Q: The target is a winged helix-turn-helix transcriptional regulator from Rhodococcus, possibly just one domain of it, and the binder is a 93-residue miniprotein.

Target sequence: MVSPETATNLIDILRGLVRQARGVAVRSQHLGMLPPPLGALLGNVECSQGHRPSVLAEELRVTQSALSRQVSHAEALGYVQRTPDPLDRRATLLSLTESGAEALRIHREAQLDWLRTAIADWSEEEVADLAGRLDRLRSALDAEPVPLTAAY

Starting binder: MSDKEILKEIEELVFSIGGMSPEELQKNPDKFVKKLSTNKEARKKVFDFLLEKAKESYKPLYNYMEAYYDEDEVNADELADLLILFIEDLQKR

Predicted starting complex, target first:
Amino acid sequence: MVSPETATNLIDILRGLVRQARGVAVRSQHLGMLPPPLGALLGNVECSQGHRPSVLAEELRVTQSALSRQVSHAEALGYVQRTPDPLDRRATLLSLTESGAEALRIHREAQLDWLRTAIADWSEEEVADLAGRLDRLRSALDAEPVPLTAAY
Amino acid sequence: MSDKEILKEIEELVFSIGGMSPEELQKNPDKFVKKLSTNKEARKKVFDFLLEKAKESYKPLYNYMEAYYDEDEVNADELADLLILFIEDLQKR
């Protein structure tokens, strides 16, 4: 079992990475980088094409009311649209518009350019190893219950 | 309002909520986050302050915050991070 010191250091590093990514998103809007919630919304809508809002709220880990506001914002920007579910006319599905797909494409290119520049002197093997360890961590965290009322 | 005046207001805000300096917040936000987690009025105060000041002096941050809409939906950890981001930007000007 890992020591509390080692675990605390990892937690601090992860928190710092999230802060840095958020800062990059704010500072790089002129390059087409979207606010993280908007980028996450568009990516999940693209991945699921026609998903119901309740499924999206769970995947994005937001409340239904927060999702509703984010979808309305994305609709106002012209990035998403609502359509009736052809298999269940009582349900509404979300999908990307052509403009939303383009905005998401530009966003992903900006993220890729930023990351590749930041780690330009890393080897392919180093990056692949880190990605594998991070994926293993993500899987381990997904398997553990997270308190809905965490201290934050 | 000048960047120095905004920083002074930030000093007062951070002290009133967390009993700490902006520098202490930047180094270790955990206590501040905990205070925000248990105090909805403090979260609203920080959110409203950031929205107002970013609109006039840090437009990229304002645009970012617009995507959230509501202080009730921004968690304490994220709110502290946004405040730190603004502090860092002001300090580098």

What is the site like?

A: It is mostly helical and rich in arginine. Target R15, R19, R22 and R69 offer positive charge, while G23, V26 and prolines 35 to 37 offer nonpolar surface. The binder meets them mainly with helices 5 and 6 and the loop between. All structures here are modeled, so every effect on binding is a prediction, not a measurement.

Q: In helix 6, binder D77 forms a salt bridge with target R15, and L82 rests against target R22. Would D77L+L82M likely loosen the binder's hold?

A: Unlikely; the predicted hold stays about the same. Both new side chains only graze those arginines, so neither original contact seems essential. The starting design remains the incumbent, the best so far.

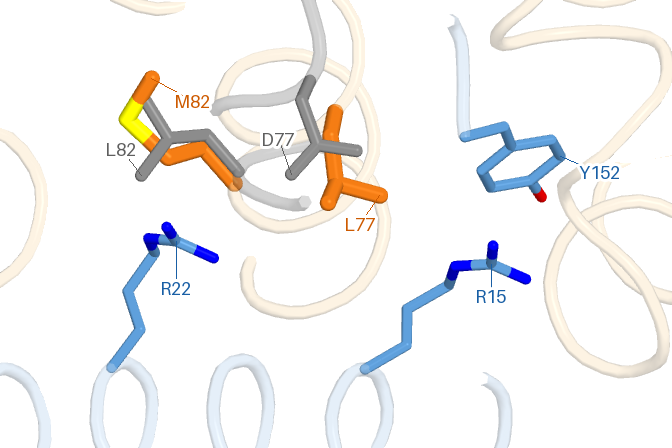
D77L+L82M near target R15, R22 and Y152, with old side chains in gray, new ones in orange and target residues in blue. Only one of the repeated predictions is pictured each time, with dashes for its possible hydrogen bonds; only those that persist from model to model count as bonds in the text.

Q: Binder L61, in helix 5, touches target V26, and L85, in helix 6, covers G23 and V26. Which way does binding move with L61F+L85Q?

A: Downward, in the prediction. F61 hardly reaches V26, Q85 shifts to target R19, and binder E78 loses its salt bridge with R22. A polar glutamine probably suits this nonpolar patch poorly, though either mutation could be responsible.

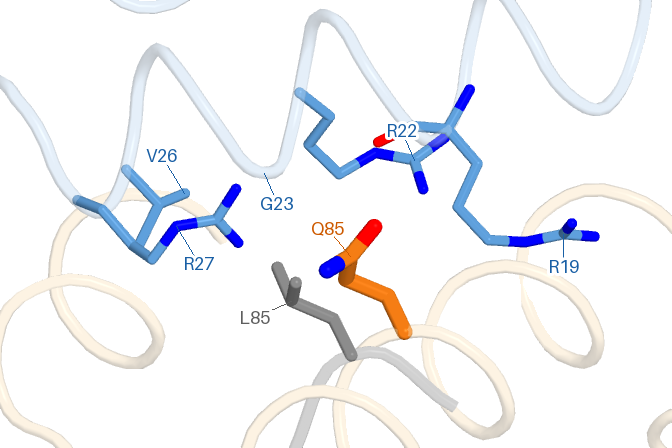
L85Q with target R19, R22, G23, V26 and R27.

Q: Binder N63, in helix 5, hydrogen-bonds to target Q29, and loop residue D70 pairs with target R69. Does N63Q+D70P outperform the incumbent?

A: No, they are predicted to perform alike. Both contacts fade to a light touch, which suggests that these polar interactions add little.

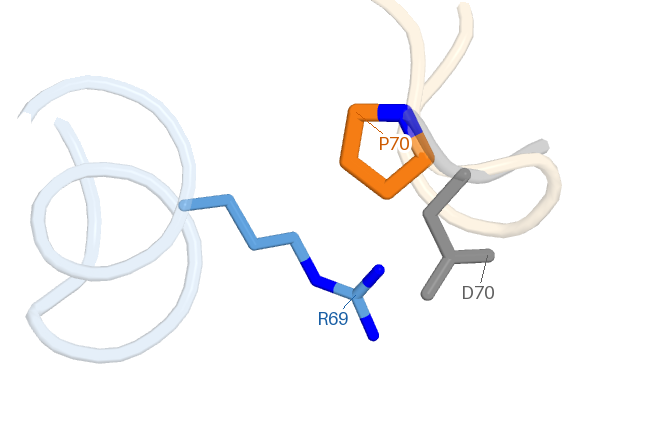
D70P beside target R69.

Q: Binder A67, in helix 5, sits against target P35, while D89, in helix 6, has no steady partner. Is A67S+D89E stronger or weaker?

A: Stronger, as modeled, and it becomes the incumbent. S67 lies against target P37, and E89 still has no partner. Elsewhere, binder E66 gains contact with target H73, and binder Y58 with V26. A small shift in seating may explain the gain, but neither mutation can be credited alone.

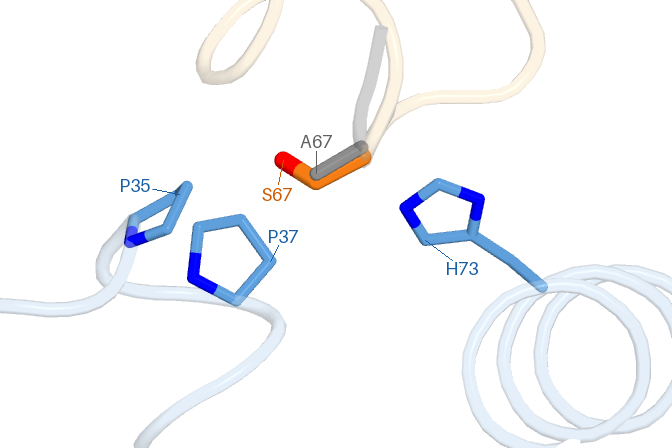
A67S with target P35, P37 and H73.

Q: Binder Y64, in helix 5, lies on target V26 and P36, and L85 now touches G23. Is Y64F+L85V a stronger binder?

A: No, it is predicted to be weaker. F64 keeps those contacts and adds P35, V85 trades G23 for V26, and binder E66 leaves target H73. The missing tyrosine hydroxyl or the shorter reach of valine, which also favors helices less than leucine, could be the cost.

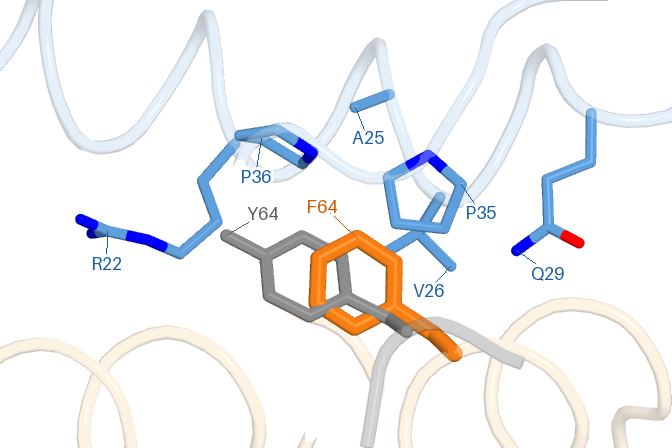
Y64F among target R22, A25, V26, Q29, P35 and P36.

Q: In the binder's loop, Y69 leans on target R69 and E73 forms a salt bridge with it. Is Y69G+E73D worth making?

A: Probably, yes. A gain in binding is predicted, and both mutations carry forward. G69 scarcely touches the arginine, but D73 keeps the bridge and also meets target A66. A flexible glycine and a shorter acid may together let the loop settle closer.

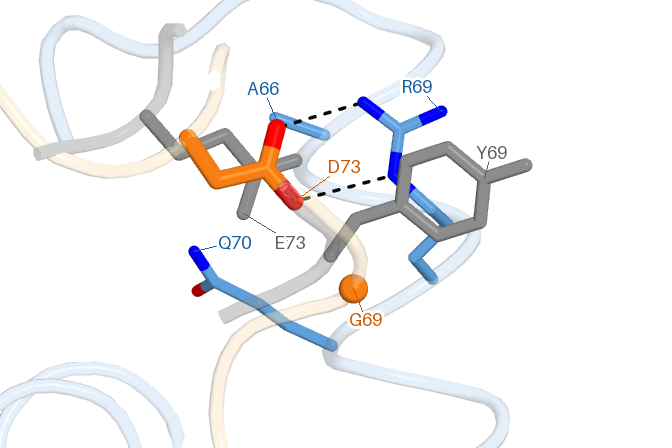
Y69G+E73D near target A66, R69 and Q70.

Q: Binder D77 now just brushes target R22, while D81, also in helix 6, bridges R19 and R22. Would D77R+D81Q likely compromise the hold?

A: Yes, the model expects a looser hold. Q81 touches R22 but forms neither salt bridge, and R77 puts positive charge near target R15. Both changes plausibly spoil the charge match with this arginine cluster.

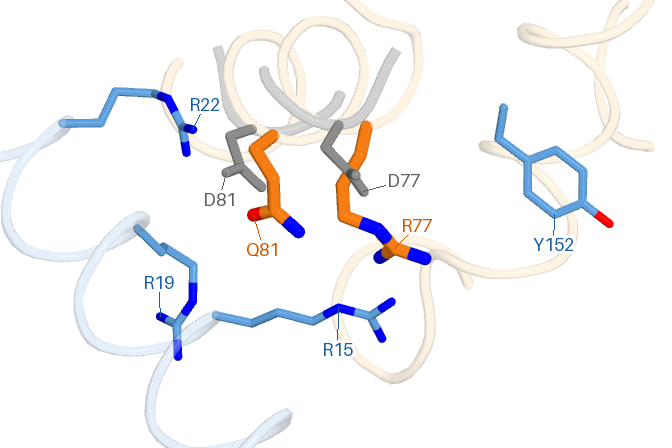
D77R+D81Q with target R15, R19, R22 and Y152.

Q: Binder Y58, in a loop, contacts target V26, and L85 contacts G23. In which direction does Y58F+L85Y take binding?

A: Sharply downward, by prediction. F58 keeps V26, Y85 covers both G23 and V26, and binder D70 loses its bridge to target R69. These contacts do not explain so large a drop. One possibility is that the hydroxyl of Y85 sits badly on a nonpolar surface.

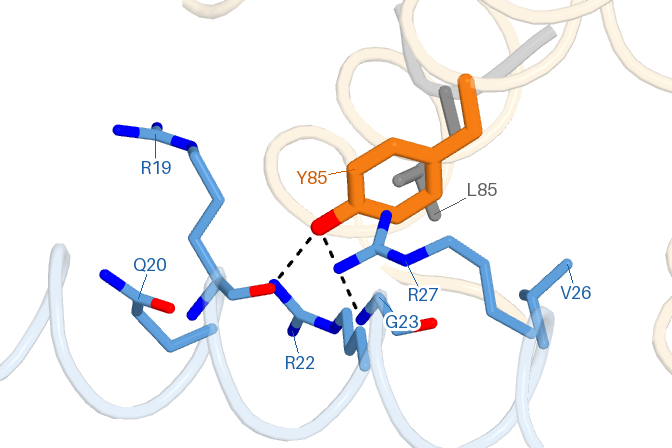
L85Y with target R19, Q20, R22, G23, V26 and R27.

Q: Binder P29, in helix 3, grazes target R19, as D77 does R22. Does P29Y+D77A beat the incumbent?

A: No, predicted binding is similar, and the incumbent stays. Y29 settles against R19, and A77 has no lasting contact. Aspartate again looks dispensable at 77, and the added packing brings no net gain.

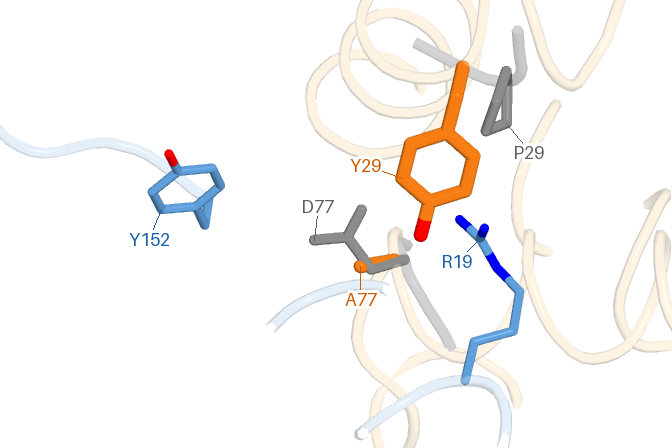
P29Y+D77A near target R19 and Y152.

Q: With binder D81 bridging target R19 and R22, and L85 on G23, is D81Y+L85R stronger or weaker?

A: Much weaker in the prediction, with no reliable bound arrangement from which to read contacts. Removing an acid and adding a positive charge beside the target's arginines is a likely cause.

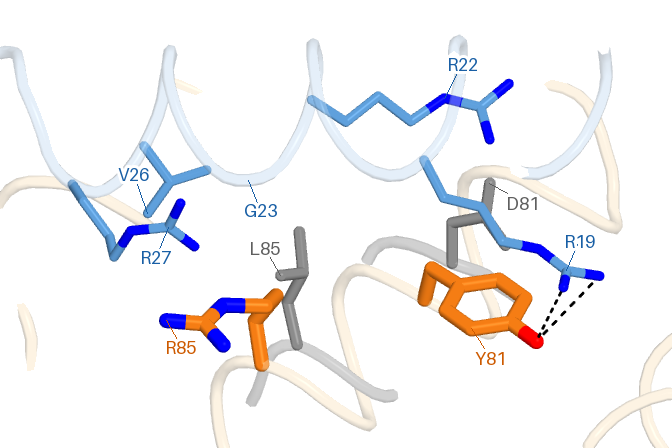
D81Y+L85R with target R19, R22, G23, V26 and R27.

Q: Binder D77 barely reaches target R22, and its neighbor E78 lies against it. Does D77E+E78V make a stronger binder?

A: Yes, it is modeled as stronger and takes over as the incumbent. E77 forms a salt bridge with target R15, and V78 keeps contact with R22, which binder Y64 and L82 now join. The longer acid may reach better, while valine may suit the nonpolar stem of the arginine.

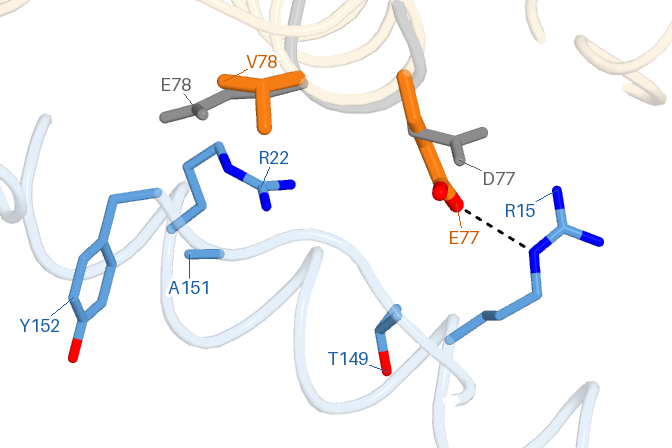
D77E+E78V with target R15, R22, T149, A151 and Y152.

Q: In helix 5, binder P60 touches target V26 and Q29, with a backbone hydrogen bond to Q29. Y64 spans target R22, V26 and the three prolines. Is P60R+Y64W worth a try?

A: Probably not; predicted binding falls steeply. Yet both positions keep their contacts, and R60 adds hydrogen bonds to target H30 and the backbone of R27. The contacts leave the loss unexplained, though tryptophan's bulk or the loss of proline's rigidity might contribute.

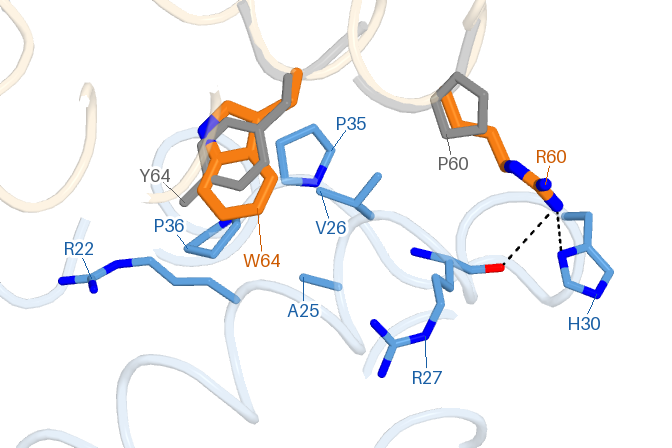
P60R+Y64W with target R22, A25, V26, R27, H30, P35 and P36.

Q: Binder Y64 has that same broad footprint, and K92, in helix 6, skims target R27. Would Y64I+K92F likely weaken the hold?

A: Yes, a weaker hold is expected. I64 retains only V26 and P35, and F92 finds no steady partner. Isoleucine probably cannot span the surface that the tyrosine ring covers.

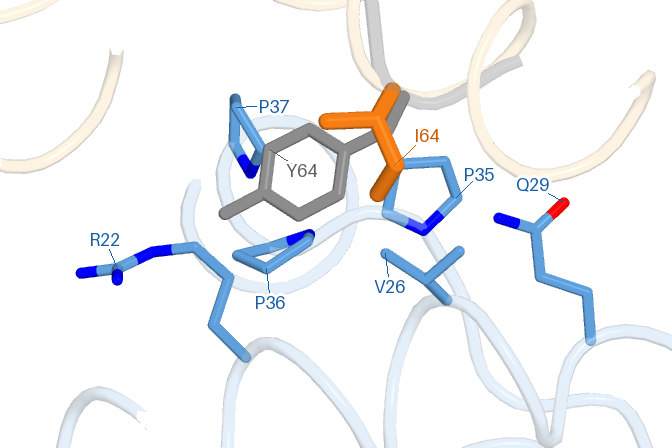
Y64I with target R22, V26, Q29, P35, P36 and P37.

Q: Binder D73 touches target A66 and bridges R69, while E88, in helix 6, bridges target R19. Where does binding go with D73G+E88P?

A: Down, according to the model. G73 makes only glancing contacts and P88 no steady ones, so both salt bridges disappear. Proline may also distort the helix, consistent with binder L85 leaving target G23.

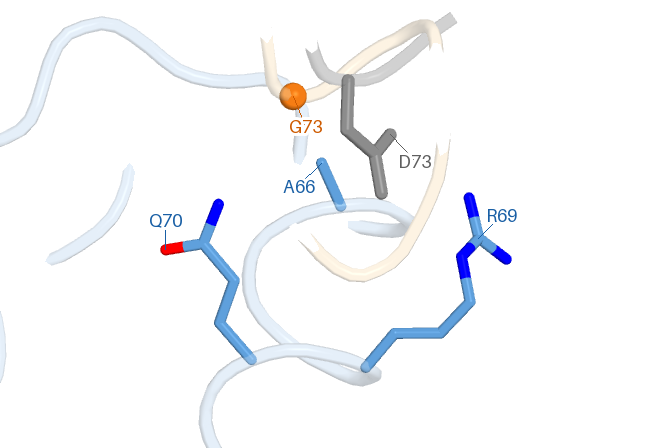
D73G near target A66, R69 and Q70.

Q: Binder Y58 rests on target V26, which L61 now only brushes. Does Y58N+L61P outperform the incumbent?

A: No, it is predicted to underperform badly. P61 does reach V26, but N58 loses it, and binder P60 loses its packing and hydrogen bond with target Q29. Removing the ring and placing a second proline in helix 5 probably unsettle this corner.

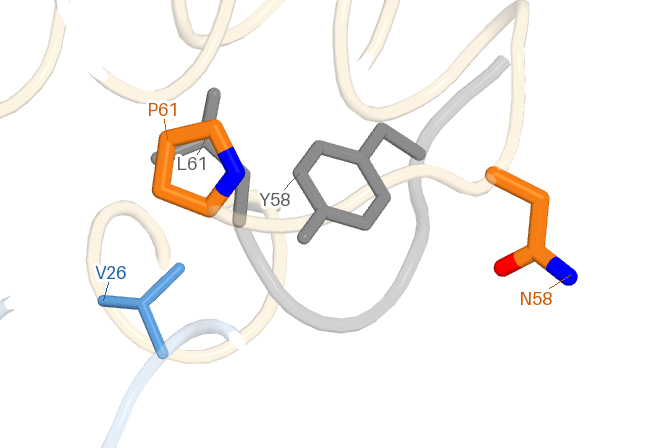
Y58N+L61P around target V26, with the old binder laid onto the new pose.

Q: Binder M65, in helix 5, has no steady target contact, and L85 touches target R22 and G23. Stronger or weaker with M65A+L85F?

A: Stronger, by prediction, making it the new incumbent. A65 also stays off the target, while F85 spreads across R19, R22, G23 and V26. Glycine has no side chain, so G23 plausibly leaves room for a flat ring. Tyrosine here, paired with Y58F, fares far worse, hinting that the ring should be wholly nonpolar, though M65A may also contribute.

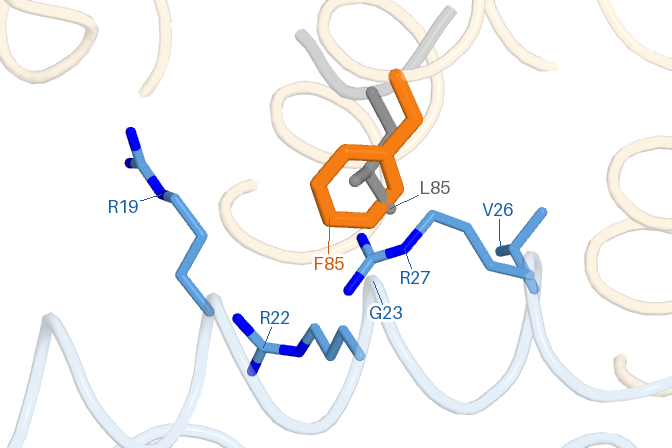
L85F with target R19, R22, G23, V26 and R27.

Q: Binder D30, in helix 3, bridges target R15, and Y64 covers target R22, V26, P36 and P37. Is D30A+Y64I a stronger binder?

A: No, its predicted binding is far weaker. A30 gives up the bridge. I64 touches target A25, V26, P35 and P36 but misses R22 and P37. The drop exceeds that with Y64I+K92F, suggesting that D30 matters, although the incumbents differ.

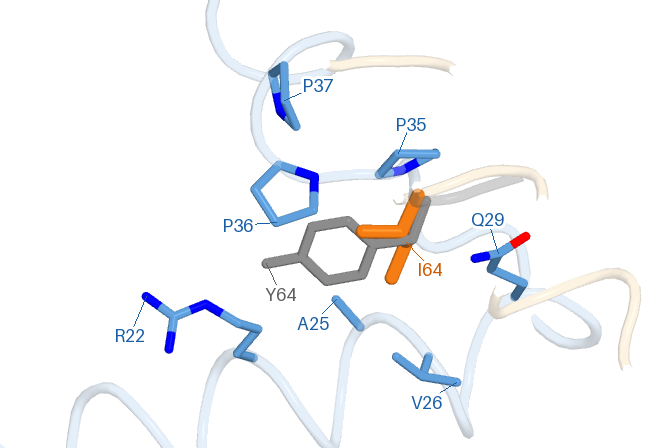
Y64I among target R22, A25, V26, Q29, P35, P36 and P37.

Q: Binder N75, in the loop, just reaches target A150, and D81 both packs against and bridges R19 and R22. Is N75L+D81Q worthwhile?

A: Probably not; a large loss is predicted, and no dependable pose emerges. Every variant lacking D81 fares worse, which points to its charge, though each carries a second mutation.

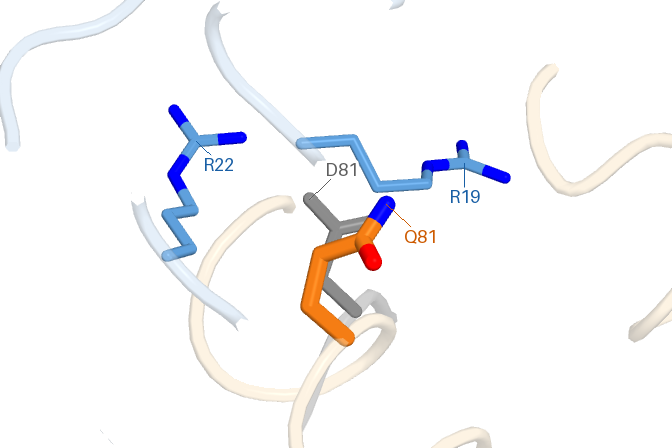
D81Q near target R19 and R22, with the variant laid onto the earlier design's pose.

Q: Which design is best overall?

A: The one combining A67S+D89E, Y69G+E73D, D77E+E78V and M65A+L85F. It is predicted to bind far better than the start, with a confidently modeled interface.

Final binder: MSDKEILKEIEELVFSIGGMSPEELQKNPDKFVKKLSTNKEARKKVFDFLLEKAKESYKPLYNYAESYGDEDDVNAEVLADLLIFFIEELQKR

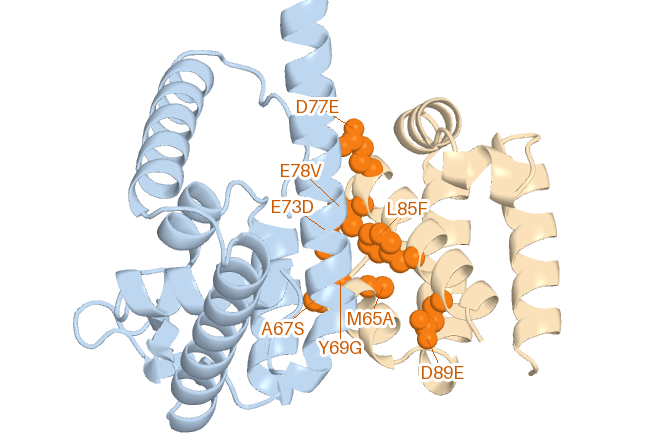
The whole final complex, with the target in pale blue, the binder in pale orange and side chains that differ from the start as orange spheres.

Q: What does this target want from a binder?

A: The predictions favor acids facing its arginines: above all binder D81 against R19 and R22, with D30 against R15 and D73 against R69. They also favor well-fitted nonpolar cover, with binder Y64 spanning target R22, V26 and the prolines, F85 lying over G23, and Y58, P60 and L61 around V26. Binder S67 by the prolines and V78 on R22 fit this arrangement, while positions 63, 70 and 82 appear tolerant.

Since mutations come in pairs, individual roles remain inferences. The modeled results argue against neutralizing D81, placing positive charge near the arginine cluster, replacing Y64, putting polar groups at 85, and introducing proline into the interface helices. Extra contacts alone do not ensure better predicted binding.